How a racemase-binding antibody changes, one replacement at a time

The target is an Asp/Glu/hydantoin racemase from Proteiniclasticum, and the binder is an antibody variable fragment with a heavy chain (HC) and a light chain (LC), each numbered sequentially from its own first residue.

Target sequence: MIAVIAGTPTDTQMGVDLLKKYGRTSRGYFVSKTPMEQSLLQVVYPEKLENLVRQVMTEAKTQGAEVLYVYCNSLAAAVDLKKLAEELSLPLITPLMVYEKMGARYQALGVIAANNQSTHGIERAIQTENPAVHVIGTGMLKLVNAVEERLKPEEILSRYQVEALLGFYQNAGCEAVILGCTHFSYFYDALCKCSPLPVIDPGYEMMRMLP

Starting antibody, HC then LC: VH: QVQLQESGPGLVAPSQSLSITCTVSGFSLSLYDVNWVRQPPGKGLEWLGMIDHGGFTRYNSALKSRLSISKDNSKSQVFLKMNSLHTDDTARYYCARAENDFPAYWGQGTTVTVSS VL: DIVLTQSPASLSASVGETVTITCRASGNIKNYFAWYQQKQGKSPQLLVYYASNLADGVPSRFSGSGSGTQYSLKINSLQPDDFGSYYCQHNFGLPTFGGGTKLEIK

All the structures and binding effects described here are computed predictions; none has been measured in a laboratory.

Trial 1 makes two replacements in the starting design, which is the current lead: HC Phe56 to Glu and LC Phe92 to Trp. HC Phe56 sits in CDR-H2 and packs against target residues Cys192, Ser195, Leu197, Pro198 and Val199. LC Phe92, in CDR-L3, packs against target Ala104 and Asn130. Computed binding goes down by a large margin, so the starting design remains the lead. The model finds no reliable placement for the pair, which leaves no new contacts to examine. A charged Glu would be a poor match for the mostly nonpolar surface under Phe56, but that is only an inference, and the trial cannot say which replacement does the harm.

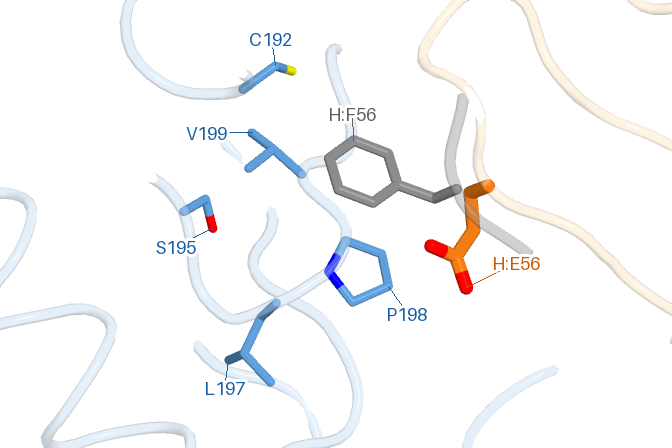
HC Phe56 to Glu, with the old side chain in gray, the new one in orange and target residues Cys192, Ser195, Leu197, Pro198 and Val199 in blue. Here and below, any dashes link polar atoms that lie close in one sampled model; a bond that most other predictions lack is treated as absent in the text.

Trial 2 replaces HC Phe56 to Thr, alone. The starting residue is again the large aromatic ring resting on Cys192, Ser195, Leu197, Pro198 and Val199 of the target. Predicted binding is much weaker than that of the current lead, which stays in place. Once more the model offers no dependable pose, so the contacts cannot explain the drop. Thr is smaller than Phe and partly polar, and it probably cannot cover the same surface.

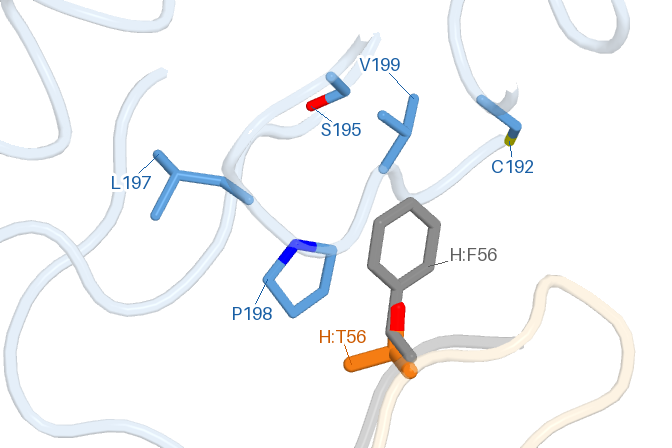
HC Phe56 to Thr beside target residues Cys192, Ser195, Leu197, Pro198 and Val199.

Trial 3 pairs HC Arg58 to Tyr with LC Tyr32 to Arg. HC Arg58, in CDR-H2, packs on target Arg105 and Tyr106, and its side chain hydrogen-bonds to the backbone of Arg105, although the two positive charges also lie close together. LC Tyr32, in CDR-L1, packs on target Ala104. The pair is predicted to weaken binding severely, and the lead does not change. No trustworthy pose emerges, and the two effects cannot be separated. One possible factor is that LC Arg32 brings a positive charge to a stretch of target that already holds Lys101 and Arg105.

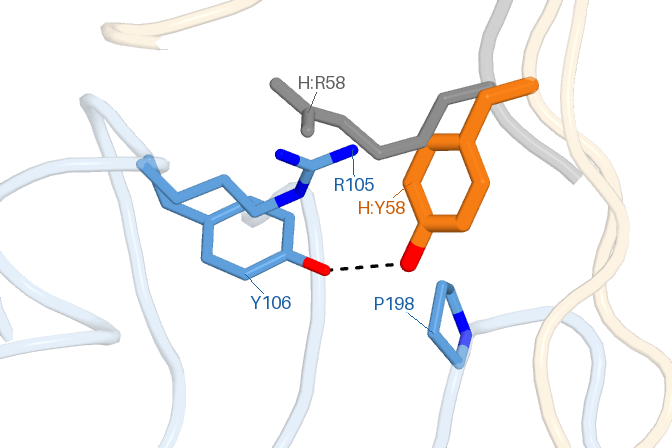
HC Arg58 to Tyr near target residues Arg105, Tyr106 and Pro198.

Trial 4 returns to CDR-H2 with HC Phe56 to Gly. This takes away the whole side chain that packs on target Cys192, Ser195, Leu197, Pro198 and Val199. Predicted binding is far stronger, and the design with HC Gly56 becomes the current lead. All that remains at this position is a slight touch on Pro198. The contacts do not explain the gain, since nearly all the packing is gone. Small size alone is not the answer either, because Thr is also smaller than Phe and fares badly; perhaps what helps is having no side chain at all.

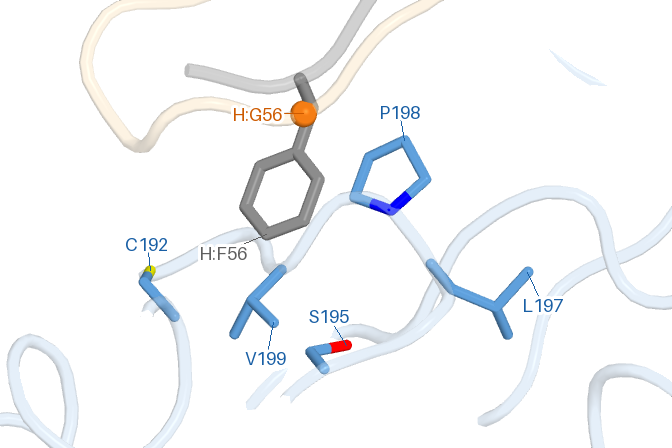
HC Phe56 to Gly beside target residues Cys192, Ser195, Leu197, Pro198 and Val199.

Trial 5 makes two LC replacements in that lead: Tyr50 to Gln and Phe92 to Trp. LC Tyr50, in CDR-L2, only grazes target Lys101, while LC Phe92 packs on Ala104 and Asn130. Together they are expected to enhance affinity, by a clear but not dramatic step, and both are carried forward. The whole binder shifts on the target. LC Trp92 now packs on Lys101, Ala104 and Glu129, and LC Gln50 makes light contact with Arg208 and Met209. Elsewhere, the backbone of HC Leu31 hydrogen-bonds to Tyr22, HC Tyr32 packs on Tyr22, and the side chain of HC Asn100 hydrogen-bonds to the backbone of Arg208. In exchange, HC Arg58 loses its hydrogen bond to Arg105, and HC Asp101 loses its salt bridge with Arg105 and its packing on Lys101. The larger aromatic surface of Trp may contribute, but this trial does not separate it from Gln50.

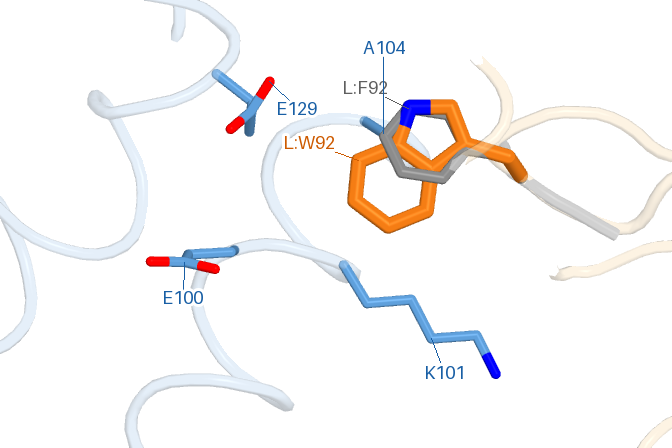
LC Phe92 to Trp, with the old binder laid onto the new pose, near target residues Glu100, Lys101, Ala104 and Glu129.

Trial 6 replaces HC Gly54 to Lys. This CDR-H2 glycine lightly touches target Tyr188 and Cys192. Predicted binding is reduced, and the lead stands. On paper the new residue looks productive: HC Lys54 packs on Tyr188 and Cys192 and forms a salt bridge with Asp189. LC Lys30 also gains packing on Glu129 and LC Tyr32 on Met209, while HC Tyr32 loses its packing on Tyr22. The new contacts do not account for the loss; a plausible inference is that a long side chain is costly where glycine fits.

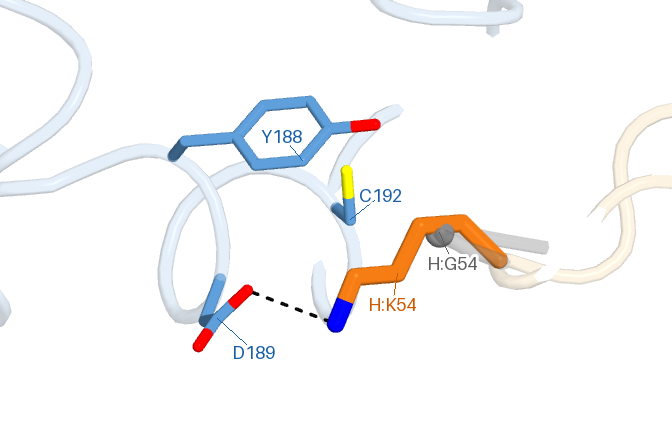
HC Gly54 to Lys near target residues Tyr188, Asp189 and Cys192.

Trial 7 combines the same HC Gly54 to Lys with LC Trp92 to Phe, which restores the starting residue at that position. In the current lead, HC Gly54 only brushes Tyr188 and Cys192, whereas LC Trp92 packs on Lys101, Ala104 and Glu129. Computed binding goes down sharply, and the lead is kept. HC Lys54 makes the same contacts as before, but LC Phe92 goes back to Ala104 and Asn130 and the binder shifts again. HC Leu31 moves its backbone hydrogen bond from Tyr22 to Tyr204, HC Arg58 regains its bond to the Arg105 backbone, and HC Asp101 packs on Lys101. HC Tyr32 loses Tyr22, and HC Asn100 loses the Arg208 backbone. Since HC Lys54 alone costs less, the extra loss suggests that Trp is worth more than Phe at LC 92, at least alongside HC Lys54.

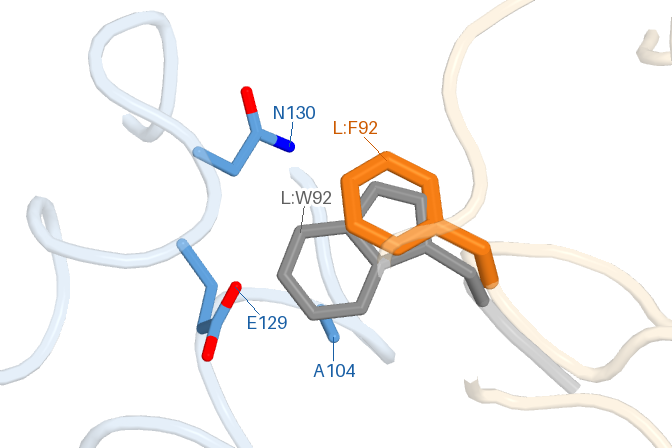
LC Trp92 to Phe, with the old binder laid onto the new pose, near target residues Ala104, Glu129 and Asn130.

Trial 8 makes two HC replacements, Leu31 to Ile and Gly56 to Phe. HC Leu31, in CDR-H1, packs on target Tyr22 and hydrogen-bonds to it through its backbone; HC Gly56 barely reaches Pro198. Predicted binding is weaker, and neither replacement is kept. HC Ile31 still packs on Tyr22 but without the hydrogen bond, while HC Phe56 recovers packing on Cys192, Leu197, Pro198 and Val199. LC Tyr32 gains Met209 and HC Tyr32 loses Tyr22. The two changes are not separated, but the result agrees with trial 4: the packing of Phe56 does not seem to repay its bulk.

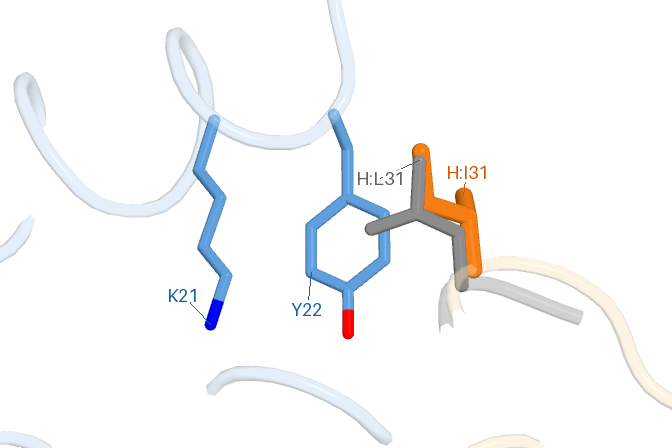
HC Leu31 to Ile near target residues Lys21 and Tyr22.

Trial 9 replaces HC Ala98 to Asp. This CDR-H3 alanine has no steady contact with the target. The replacement is predicted to strengthen binding clearly, and HC Asp98 joins the lead. It forms a salt bridge with target Arg208, and HC Asp101 gains one with the same arginine. HC Asp33 picks up a hydrogen bond and packing with Tyr204, while HC Asn100 gives up its bond to the Arg208 backbone. The likely reason is simple charge pairing, negative Asp against positive Arg.

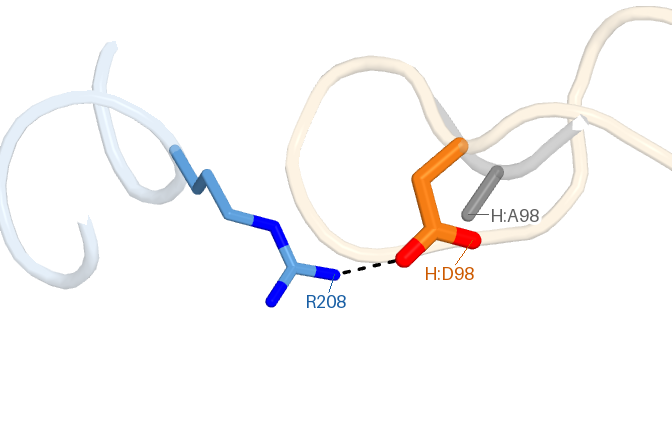
HC Ala98 to Asp near target residue Arg208.

Trial 10 replaces HC Asp101 to Met, also in CDR-H3. HC Asp101 forms salt bridges with target Lys101 and Arg208 and a backbone-to-backbone hydrogen bond with Arg208, but its negative charge also lies close to that of Glu205. Predicted binding is essentially unchanged, so the lead keeps Asp. HC Met101 packs on Lys101, Arg208 and Met209; LC Lys30 gains a salt bridge with Glu100, and LC Asn91 gains hydrogen bonds to Lys101. Perhaps the new packing, and relief from Glu205, offset the lost charge pairs.

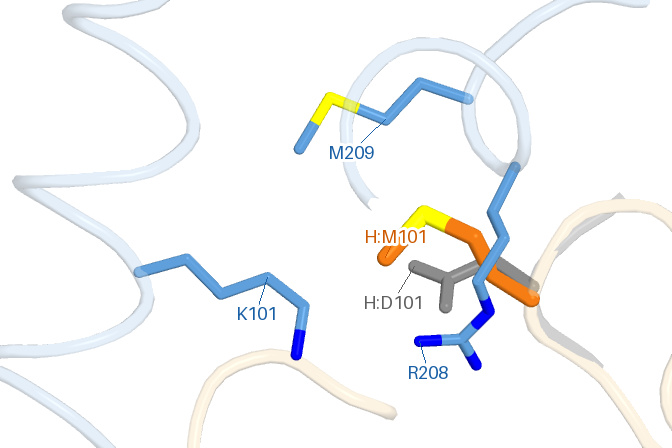
HC Asp101 to Met near target residues Lys101, Arg208 and Met209.

Trial 11 replaces HC Tyr32 to Arg. In CDR-H1, this tyrosine packs on target Tyr22. The computed effect is neutral, and the replacement is not adopted. The side chain of HC Arg32 hydrogen-bonds to the backbone of Tyr22 and packs on Met207. HC Asp33 gains a backbone hydrogen bond to Tyr204 and packing on Arg208, and HC His53 gains a hydrogen bond to Tyr22, while HC Leu31 loses its own. Gains and losses may simply cancel.

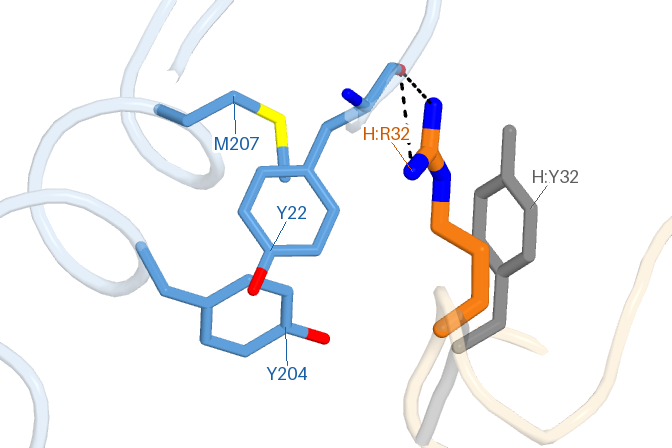
HC Tyr32 to Arg near target residues Tyr22, Tyr204 and Met207.

Trial 12 replaces HC Gly54 to His, at the glycine that lightly touches target Tyr188 and Cys192. The replacement is expected to reduce affinity greatly, and the lead holds. HC His54 does hydrogen-bond to Tyr188 and pack on Tyr188 and Cys192, and LC Lys30 gains a salt bridge with Glu100. Yet HC Leu31 loses its packing on Lys21 and its hydrogen bond to Tyr22, and HC Tyr32 loses Tyr22. As with Lys, added bulk at this glycine is the likely problem.

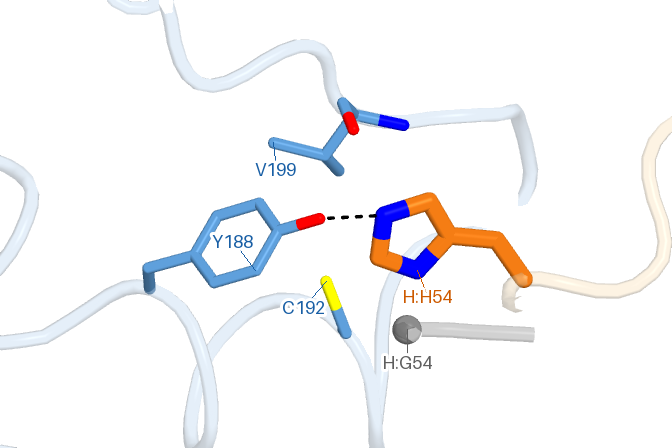
HC Gly54 to His near target residues Tyr188, Cys192 and Val199.

Trial 13 joins HC Leu31 to Ile with HC Asp33 to Tyr, both in CDR-H1. HC Leu31 packs on target Lys21 and Tyr22 and bonds to Tyr22 through its backbone. HC Asp33 forms a salt bridge with Arg208 and packs on and hydrogen-bonds to Tyr204, though it lies near the like charge of Glu205. Predicted binding is reduced, and the lead is unchanged. HC Ile31 keeps Tyr22 but shifts its backbone bond to Tyr204. HC Tyr33 packs on Tyr204 and Arg208 and hydrogen-bonds to Glu205, and HC His53 gains contact with Tyr22. HC Tyr32 loses Tyr22, and LC Tyr49 loses Pro211. Losing the charge pair with Arg208 may matter, but the trial does not separate the two changes.

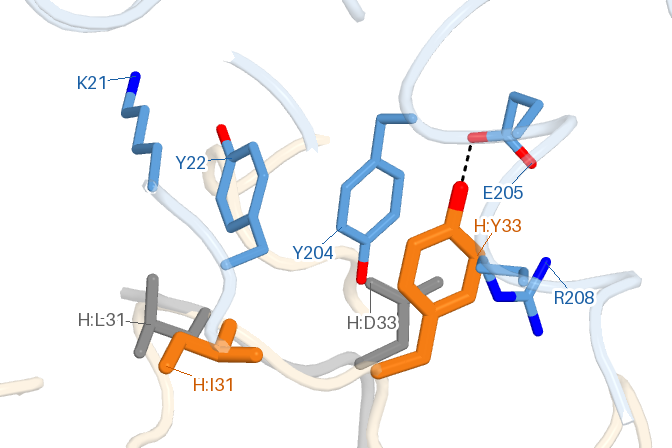
HC Leu31 to Ile and HC Asp33 to Tyr near target residues Lys21, Tyr22, Tyr204, Glu205 and Arg208.

Trial 14 replaces HC Tyr32 to Asn, removing the ring that packs on target Tyr22. Predicted binding is again about the same, and the lead keeps Tyr. HC Asn32 only skims Tyr204; HC His53 gains a hydrogen bond to Tyr22 as HC Leu31 loses its backbone bond there. The new bond may make up for what is lost.

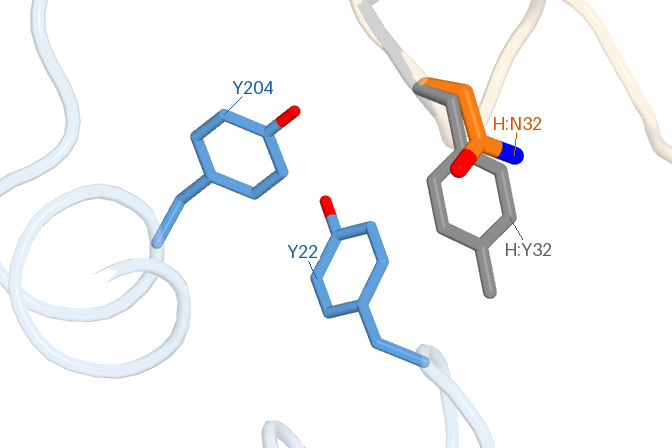
HC Tyr32 to Asn near target residues Tyr22 and Tyr204.

The best design is therefore the lead from trial 9, which carries HC Phe56 to Gly, HC Ala98 to Asp, LC Tyr50 to Gln and LC Phe92 to Trp. Its predicted binding is far stronger than that of the starting antibody.

Final antibody, HC then LC: VH: QVQLQESGPGLVAPSQSLSITCTVSGFSLSLYDVNWVRQPPGKGLEWLGMIDHGGGTRYNSALKSRLSISKDNSKSQVFLKMNSLHTDDTARYYCARDENDFPAYWGQGTTVTVSS VL: DIVLTQSPASLSASVGETVTITCRASGNIKNYFAWYQQKQGKSPQLLVYQASNLADGVPSRFSGSGSGTQYSLKINSLQPDDFGSYYCQHNWGLPTFGGGTKLEIK

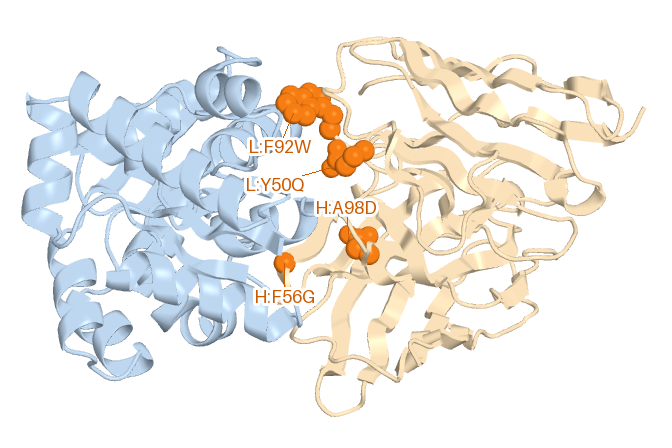
The whole final complex, with the target in pale blue, the binder in pale orange and the side chains that differ from the start as orange spheres.

What this target wants, as far as the predictions go, is negative charge from the heavy chain facing Arg208, a broad aromatic ring from the light chain, and very little bulk in CDR-H2. They favor Asp at HC 98, and probably at HC 33, where the only alternative tried came with a second change. At HC 101, Asp and Met do equally well, so charge is not essential there. At LC 92 they favor Trp, which packs on Lys101, Ala104 and Glu129; its gain arrived together with LC Gln50, whose own share is unknown. HC 54 is best left as Gly, since both Lys and His lower predicted binding despite gaining contacts. HC 56 also favors Gly: Thr does badly alone, and Glu and a return to Phe do badly in combination with other changes. HC 32 tolerates Tyr, Arg or Asn. Changing HC Arg58 and LC Tyr32 together is best avoided, though which one matters is unresolved, and the same doubt covers Ile at HC 31, tried only in pairs. The broader lesson is that adding contacts does not by itself improve predicted binding.